Q: What is the target, and where does the binder sit on it?

A: It is a stress responsive A/B barrel domain from Algoriphagus. The binder, a nanobody, is modelled against a helical stretch, a neighbouring strand and a loop. All structures and binding effects discussed here are computed predictions rather than measurements.

Q: The target sequence is: MKKYIYFLPLILAIACAEKSEHHEEKEVHEEKHQETMAAKPDSVLRHNVFFSFKETSSQEDIQSVIDAFRNLQNEIDGIEAFEYGVNSSPEGLNQGLTHAFVLTFHSDAARDAYLPHPAHAAFGAILGPHLDKVTVVDYWSRP

The starting nanobody is: EVQLVESGGGVVQPGGSLRLSCVASRIDIRLLIVAWYRQTPGNQRDWLATISTLGYTFYADSVKGRFTVSRDNAKNTVYLQMNSLRPEDTALYYCRDLLNGYWGQGTLVTVSS

Here is the predicted structure of the unmutated complex.
């Protein structure tokens, strides 16, 4: 197996010559900086998102939603961790929601910057055709 | 029970505008994630736009730049502003509560000269 250094293909210049953005330009907001500041956190902010998908959406459609959600870590600073899973609880208390996604942030500010981010909006456009129901629960973790 | 009622449909010429309303009863609109769909005969309902509980908006590529979703909390209402309408926008338009899965009854939009 060979390791490859990938470079960013990009990017459309904005009509307004507002600062151009390159993926590594966010070094001030790099996850390394976030991880360093979180070296002593007793609590993290969990952004939990639960979906059901339309019956007419294929497994490939659902996988592309999962992949796009995972990829937000590469496009948006401040996402400390991502995980997801498919409901396996046997009690039937999931309200028809089938997929759980958990994003971890170290601050309300990081979550609040994530929500309006253009990449999040682009993810929303990928999700929309396939989404049936959604529930979101945010919390600061407790022991 | 929760109900969503759409209104504002009608007949309009190509290039015209319409604003649809989705009024919620028995639940605060701020607690809902509301999406707009449209349906032509014989086809599935197509997603157009979503507004989150905090007011963040998402659009299908087919309507970006022409349609805008917004919310007025005091009126318990979500709007779909439709500009630059085309004949292919002719459809039944629905709003849906993505939290509880409820559909409105639909409002007809006809775009024809």
């Amino acid at each position: 197996m060979k390791k490859y250094i990938y470079f960013l293909p990009l990017i459309l210049a904005i009509a307004c010559a507002e600062k151009s953005e390159h993926h590594e330009e966010k070094e001030v907001h790099e996850e390394k900086h976030q991880e360093t500041m979180a070296a002593k956190p007793d609590s993290v902010l969990r952004h939990n998102v639960f979906f059901s998908f339309k019956e007419t959406s294929s497994q490939e459609d659902i996988q592309s939603v999962i992949d796009a959600f995972r990829n937000l870590q590469n496009e948006i600073d401040g996402i400390e961790a991502f995980e997801y899973g498919v409901n396996s609880s046997p009690e039937g208390l999931n309200q028809g929601l089938t997929h759980a996604f958990v994003l971890t942030f170290h601050s309300d500010a990081a979550r609040d910057a994530y929500l309006p981010h253009p990449a999040h909006a682009a993810f929303g456009a990928i999700l929309g055709p396939h989404l049936d129901k959604v529930t979101v629960v945010d919390y600061w973790s407790r022991p | 029970e929760v109900q969503l009622v759409e209104s504002g449909g009608g007949v309009v010429q190509p290039g015209g505008s319409l604003r649809l309303s989705c009024v919620a009863s028995r639940i605060d609109i701020r607690l809902l994630i509301v999406a707009w769909y449209r349906q032509t005969p014989g086809n599935q309902r197509d997603w157009l736009a979503t507004i989150s509980t905090l007011g963040y908006t998402f659009y299908a590529d087919s309507v970006k730049g022409r349609f805008t979703v917004s919310r007025d909390n005091a009126k318990n209402t979500v709007y779909l502003q439709m500009n630059s309408l085309r004949p292919e926008d002719t459809a039944l338009y629905y709003c849906r509560d993505l939290l509880n899965g409820y559909w409105g009854q639909g409002t007809l939009v006809t775009v024809s000269s």

Which residues meet?

A: Numbering runs sequentially along each chain, without an antibody scheme. On the target's helical stretch, binder Tyr56 rests against Leu115 and Pro116, binder Phe58 covers His120, Ala121 and Gly124, and binder Trp47 lies over Ala125, Gly128 and Pro129. The binder's Ile33, Arg96, Leu98 and Leu99 line the target from Asp132 to Thr135, while binder Gln44 hydrogen-bonds to target Thr56.

Q: Does Tyr56Asn make the nanobody less effective at binding the target?

A: Yes, far less effective, by prediction. In CDR2, the ring that meets target Leu115 and Pro116 becomes a short polar amide. The candidate has no reliable modelled pose, so its new contacts are unknown.

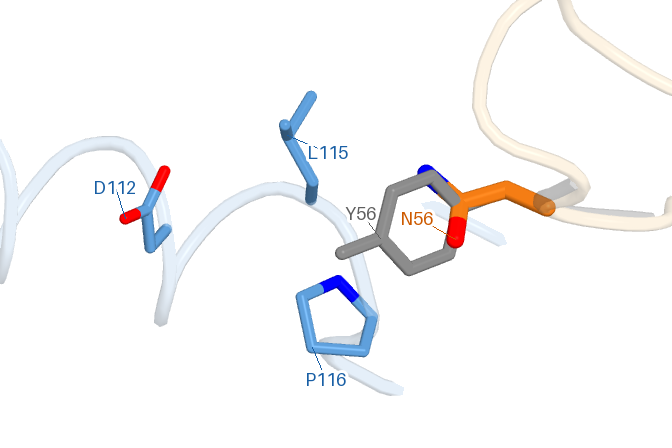
Tyr56Asn is overlaid on the earlier pose, with the old side chain gray, the new one orange, and target Asp112, Leu115 and Pro116 blue. Only one of the repeated predictions is pictured each time, with dashes for its possible hydrogen bonds; the text follows the consensus of the predictions, so the two can differ.

Q: Does binding get worse or better with Leu98Arg+Leu99Glu?

A: Much worse, the predictions say. In CDR3, Leu98 lies against target Val134 and shares a backbone hydrogen bond with it, while Leu99 meets target Thr135. With both charged, no convincing complex emerges. Charges may suit those surfaces poorly, but neither mutation can be blamed alone.

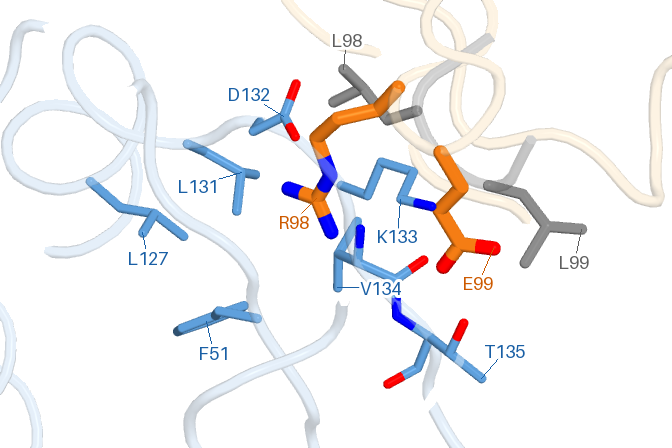
Leu98Arg+Leu99Glu is overlaid on the earlier pose beside target Leu131 through Thr135.

Q: Does the Tyr56Ser candidate still hold onto the target as well as before?

A: No, it is predicted to hold on far less well. Serine offers little of tyrosine's reach toward target Leu115 and Pro116, which may matter, though the candidate's placement is too uncertain to tell.

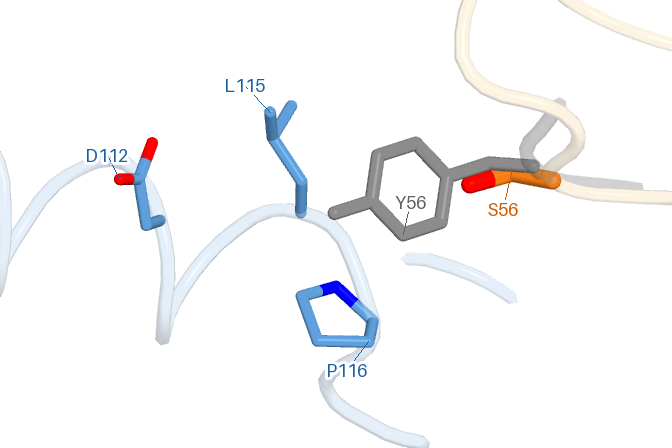
Tyr56Ser appears with target Asp112, Leu115 and Pro116.

Q: Does Tyr56Glu+Asn100Trp strengthen or weaken the complex?

A: It greatly weakens the predicted complex. An acid replaces the ring against target Leu115 and Pro116, and a bulky ring replaces a CDR3 amide that grazes target Lys133. No dependable pose results, and the two effects cannot be separated.

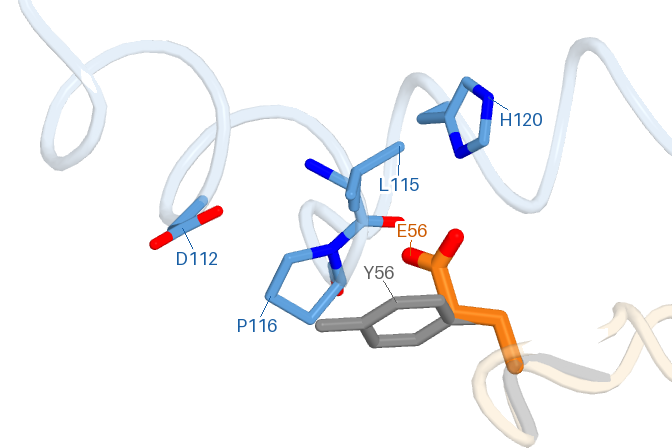
Tyr56Glu is superimposed on the earlier pose near target Leu115, Pro116 and His120.

Q: Does Leu98Trp give the target a stronger partner than the current lead?

A: No, a far weaker one is expected. Tryptophan may be too bulky where leucine pairs its backbone with target Val134, although its own contacts cannot be assigned. The starting design remains the current lead.

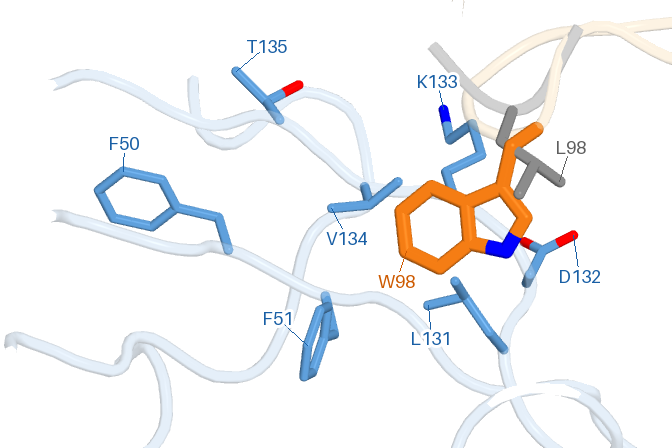
Leu98Trp is overlaid on the earlier pose near target Phe50, Phe51 and Val134.

Q: Does Asn100Leu make the binder less effective?

A: No, more effective in the predictions, and it becomes the current lead. Leucine, like asparagine, only brushes target Lys133. The nanobody shifts, and its Ile33 and Leu98 lose their close fit against target Val134, so the contacts do not explain the gain.

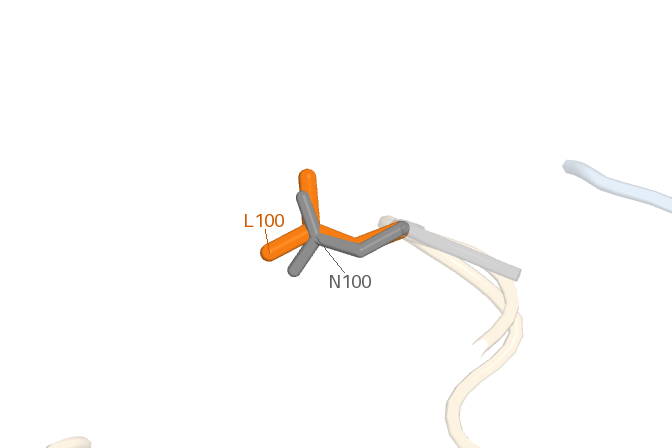
Asn100Leu is shown with no target residue near enough to draw.

Q: Is binding worse or better with Ile33Arg+Tyr56Phe?

A: Predicted binding is much worse, with no trustworthy pose. A long cation replaces CDR1's Ile33, which now skims target Val134, and the ring against target Leu115 and Pro116 loses its hydroxyl. Arginine is the more drastic change chemically, but either could be responsible.

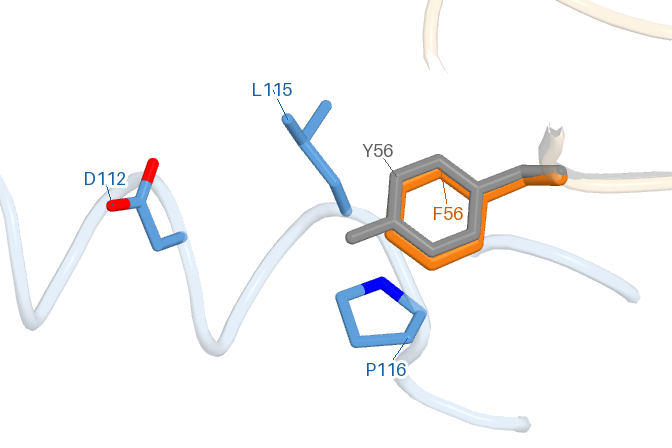
Tyr56Phe is placed on the earlier pose beside target Asp112, Leu115 and Pro116.

Q: Does Tyr56Arg hold on as well as the current lead?

A: No, its computed hold is far poorer. A flexible, positively charged side chain may fit target Leu115 and Pro116 less well than tyrosine does, but there is no firm pose to confirm that.

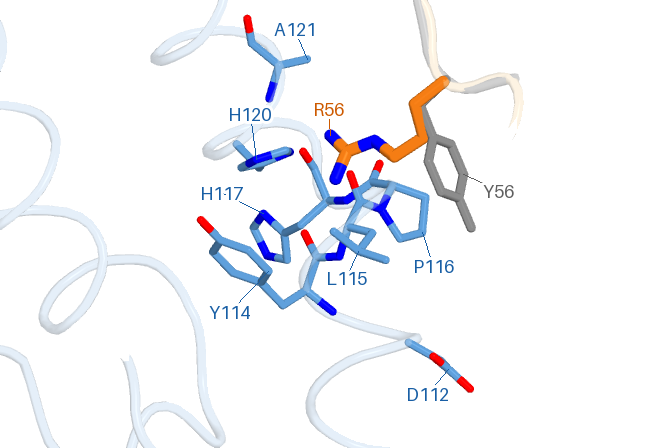
Tyr56Arg is overlaid on the earlier pose among target Leu115, Pro116, His117 and His120.

Q: Does Tyr59Gln+Arg96Ala strengthen or weaken the complex?

A: It weakens the modelled complex severely and leaves the pose unresolved. Binder Tyr59 only grazes target Ala125, whereas binder Arg96 forms a salt bridge with target Asp132 and hydrogen-bonds to its backbone. Alanine's side chain can do neither, a plausible cause that this pair does not isolate.

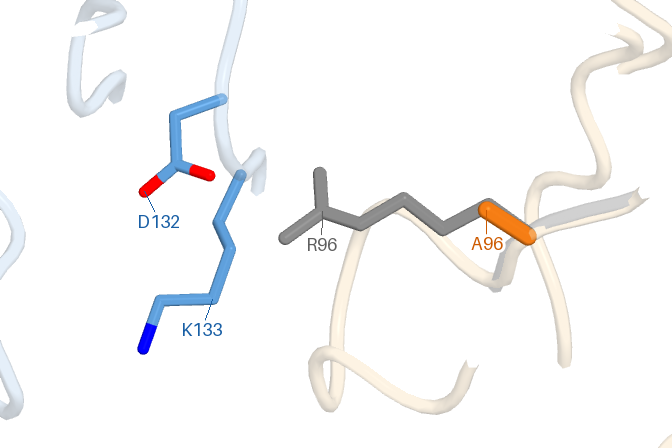
Arg96Ala is superimposed on the earlier pose beside target Asp132 and Lys133.

Q: Does Tyr56His give the target a stronger partner?

A: No, a much weaker one, by prediction. Histidine offers target Leu115 and Pro116 a smaller, more polar ring, and no credible binding arrangement appears. Simply having a ring there seems insufficient.

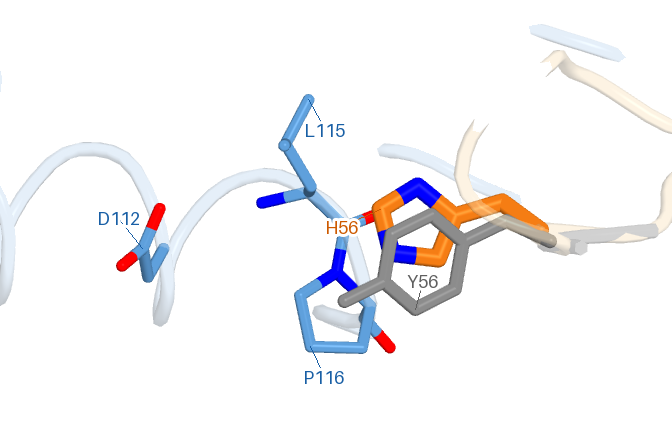
Tyr56His is set on the earlier pose with target Asp112, Leu115 and Pro116.

Q: Does Leu99Thr render the binder less effective?

A: Yes, it is expected to be less effective. Leucine lightly touches target Lys133, Val134 and Thr135; the smaller threonine reaches only Lys133 and Val134, and the pose moves. Such faint contacts do not account for the decline. The current lead still carries only Asn100Leu.

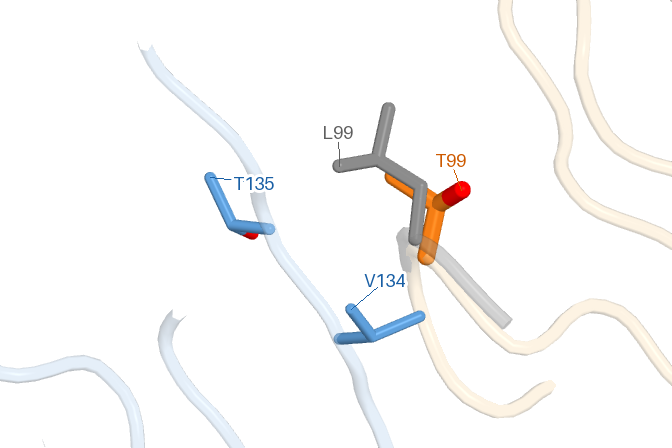
Leu99Thr appears beside target Val134 and Thr135.

Q: Does binding get worse or better with Thr53Pro+Leu99Asn?

A: Better, according to the predictions, and both mutations are kept. Binder position 53 makes no lasting target contact before or after, and Asn99 skims target Lys133 and Val134 without reaching Thr135. The pose shifts, bringing binder Ile33 back against target Val134. Proline might stiffen CDR2 helpfully, but the credit belongs to the pair.

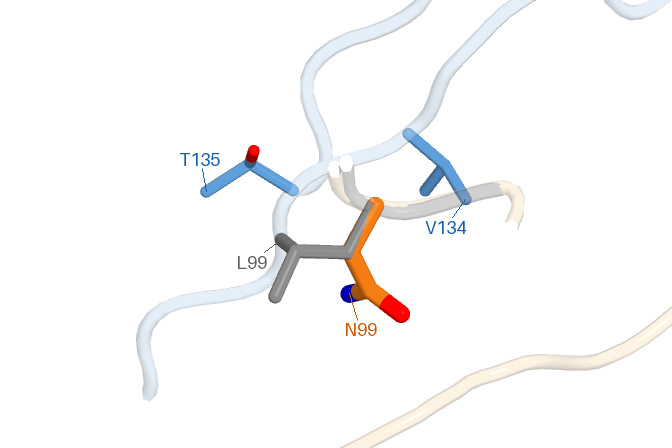
Leu99Asn is shown with target Val134 and Thr135.

Q: Does the Phe58Gly candidate hold on as well as before?

A: No, its predicted grip is far weaker. This CDR2 ring covers target His120, Ala121 and Gly124, while glycine keeps no consistent contact. The target's small alanine and glycine probably leave a shallow surface that a broad ring fills well.

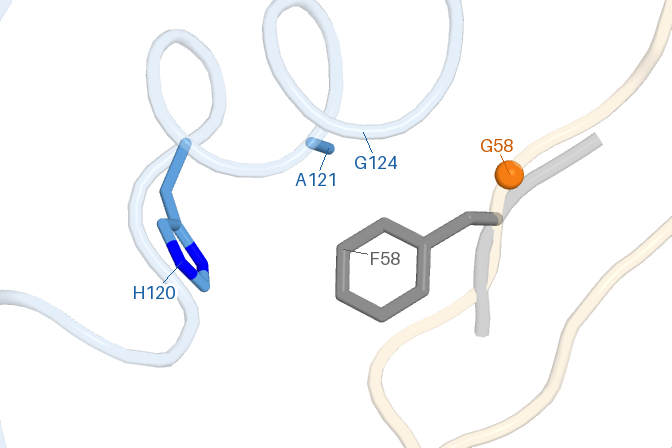
Phe58Gly faces target His120, Ala121 and Gly124.

Q: Does Ile33Met strengthen or weaken the complex?

A: It strengthens the computed complex and joins the current lead. Methionine keeps isoleucine's contact with target Val134, and binder Asn99 gains a hydrogen bond to that valine's backbone. A flexible, unbranched hydrophobic side chain may let CDR3 settle better along the strand.

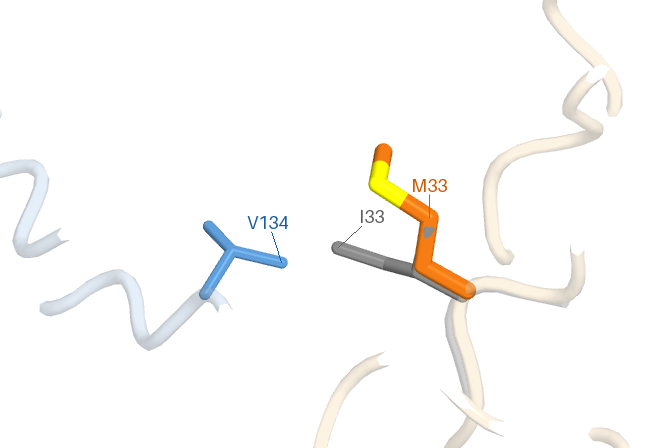
Ile33Met sits beside target Val134.

Q: Does Tyr56Glu alone give the target a stronger partner than the current lead?

A: No, a roughly equivalent one is predicted, so tyrosine stays. Glutamate also rests against target Leu115 and Pro116, perhaps through its methylene groups. A ring therefore seems unnecessary in this lead. The earlier glutamate candidate has Asn100Trp and a different background, either of which could explain the contrast.

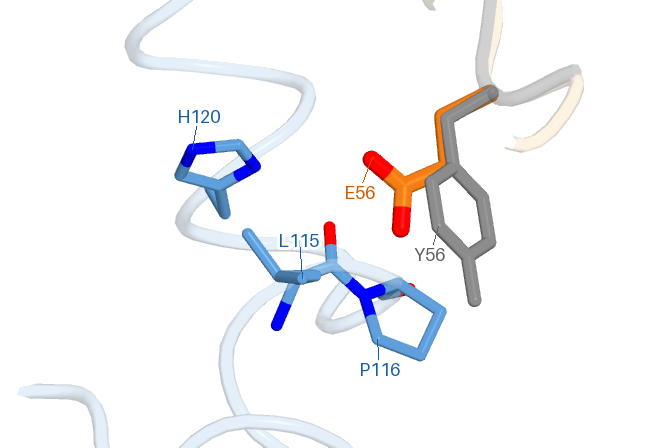
Tyr56Glu appears with target Leu115, Pro116 and His120.

Q: Does Leu98Pro make the binder less effective?

A: Yes, far less effective as modelled. The backbone hydrogen bond with target Val134 disappears, proline only brushes target Leu131, Asp132 and Lys133, and binder Arg96 no longer fits closely against target Asp132. Proline has no backbone NH and restricts the chain's shape, which probably disrupts pairing with the strand.

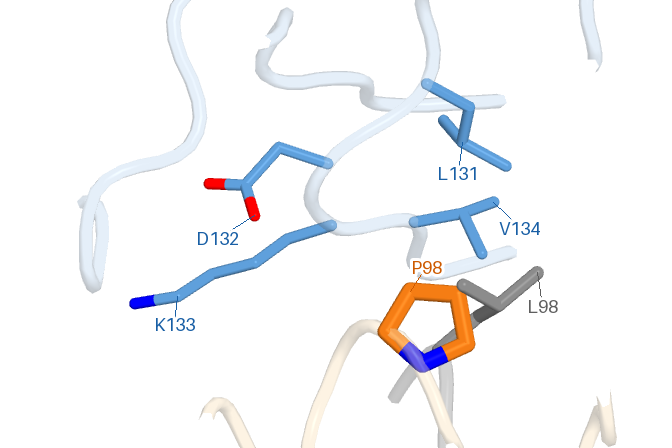
Leu98Pro is shown along target Leu131 through Val134.

Q: Is binding worse or better with Phe58Leu?

A: Much worse, by prediction. Leucine retains contact with target Ala121 and Gly124 but loses His120. Together with the glycine result, this suggests that the site needs the ring's breadth as well as its hydrophobicity.

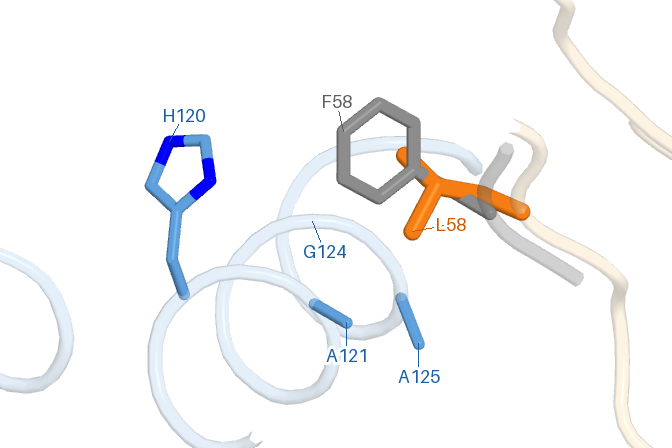
Phe58Leu faces target His120, Ala121, Gly124 and Ala125.

Q: Does Gly101Gln still hold onto the target as well as before?

A: Yes, about as well in the predictions, and it is not kept. Glycine in CDR3 grazes target Lys133; glutamine lies against it and hydrogen-bonds to the side chain and backbone of target Asp132. Binder Arg96 meanwhile loses its close packing there, so gains and losses may cancel.

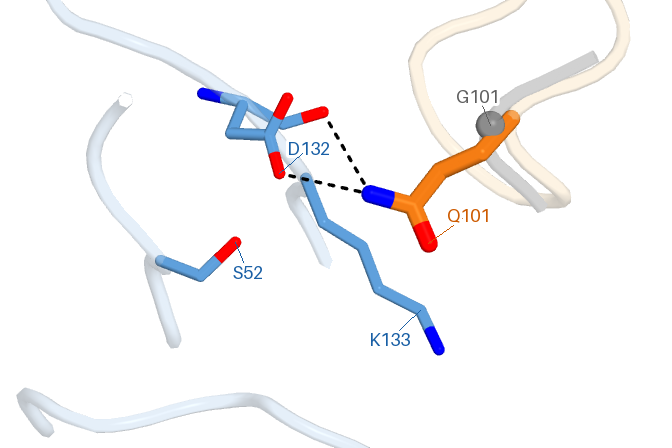
Gly101Gln appears with target Ser52, Asp132 and Lys133.

Q: Which design comes out best overall?

A: The one carrying Ile33Met+Thr53Pro+Leu99Asn+Asn100Leu, which is predicted to bind far better than the start and has a confidently modelled interface. Its sequence is: EVQLVESGGGVVQPGGSLRLSCVASRIDIRLLMVAWYRQTPGNQRDWLATISPLGYTFYADSVKGRFTVSRDNAKNTVYLQMNSLRPEDTALYYCRDLNLGYWGQGTLVTVSS

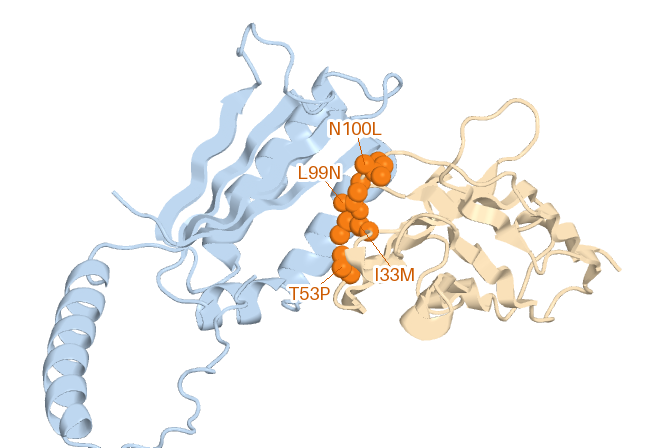
The whole final complex shows the target in pale blue, the binder in pale orange and the side chains that differ from the start as orange spheres.

Q: What does this target want from a binder?

A: On the helical stretch, the predictions favor a broad aromatic side chain at binder position 58, spanning target His120, Ala121 and Gly124. Binder position 56 should cover target Leu115 and Pro116: tyrosine serves throughout and glutamate matches it in the final background, while asparagine, serine, arginine and histidine fare badly in earlier ones. The binder's framework residues Trp47 and Gln44 also make contacts, though no candidate tests them.

Along the strand, they favor binder Leu98 and Asn99 hydrogen-bonding to the backbone of target Val134, with flexible, hydrophobic Met33 packed against that valine. Binder Arg96 supplies a positive charge for target Asp132, though its removal is tested only in a pair. Binder Leu100 helps for unclear reasons, and Pro53 is assessed only alongside Asn99.

They argue against shrinking binder Phe58 or putting proline or tryptophan at binder position 98. Extra hydrogen bonds, as Gly101Gln shows, need not improve predicted binding.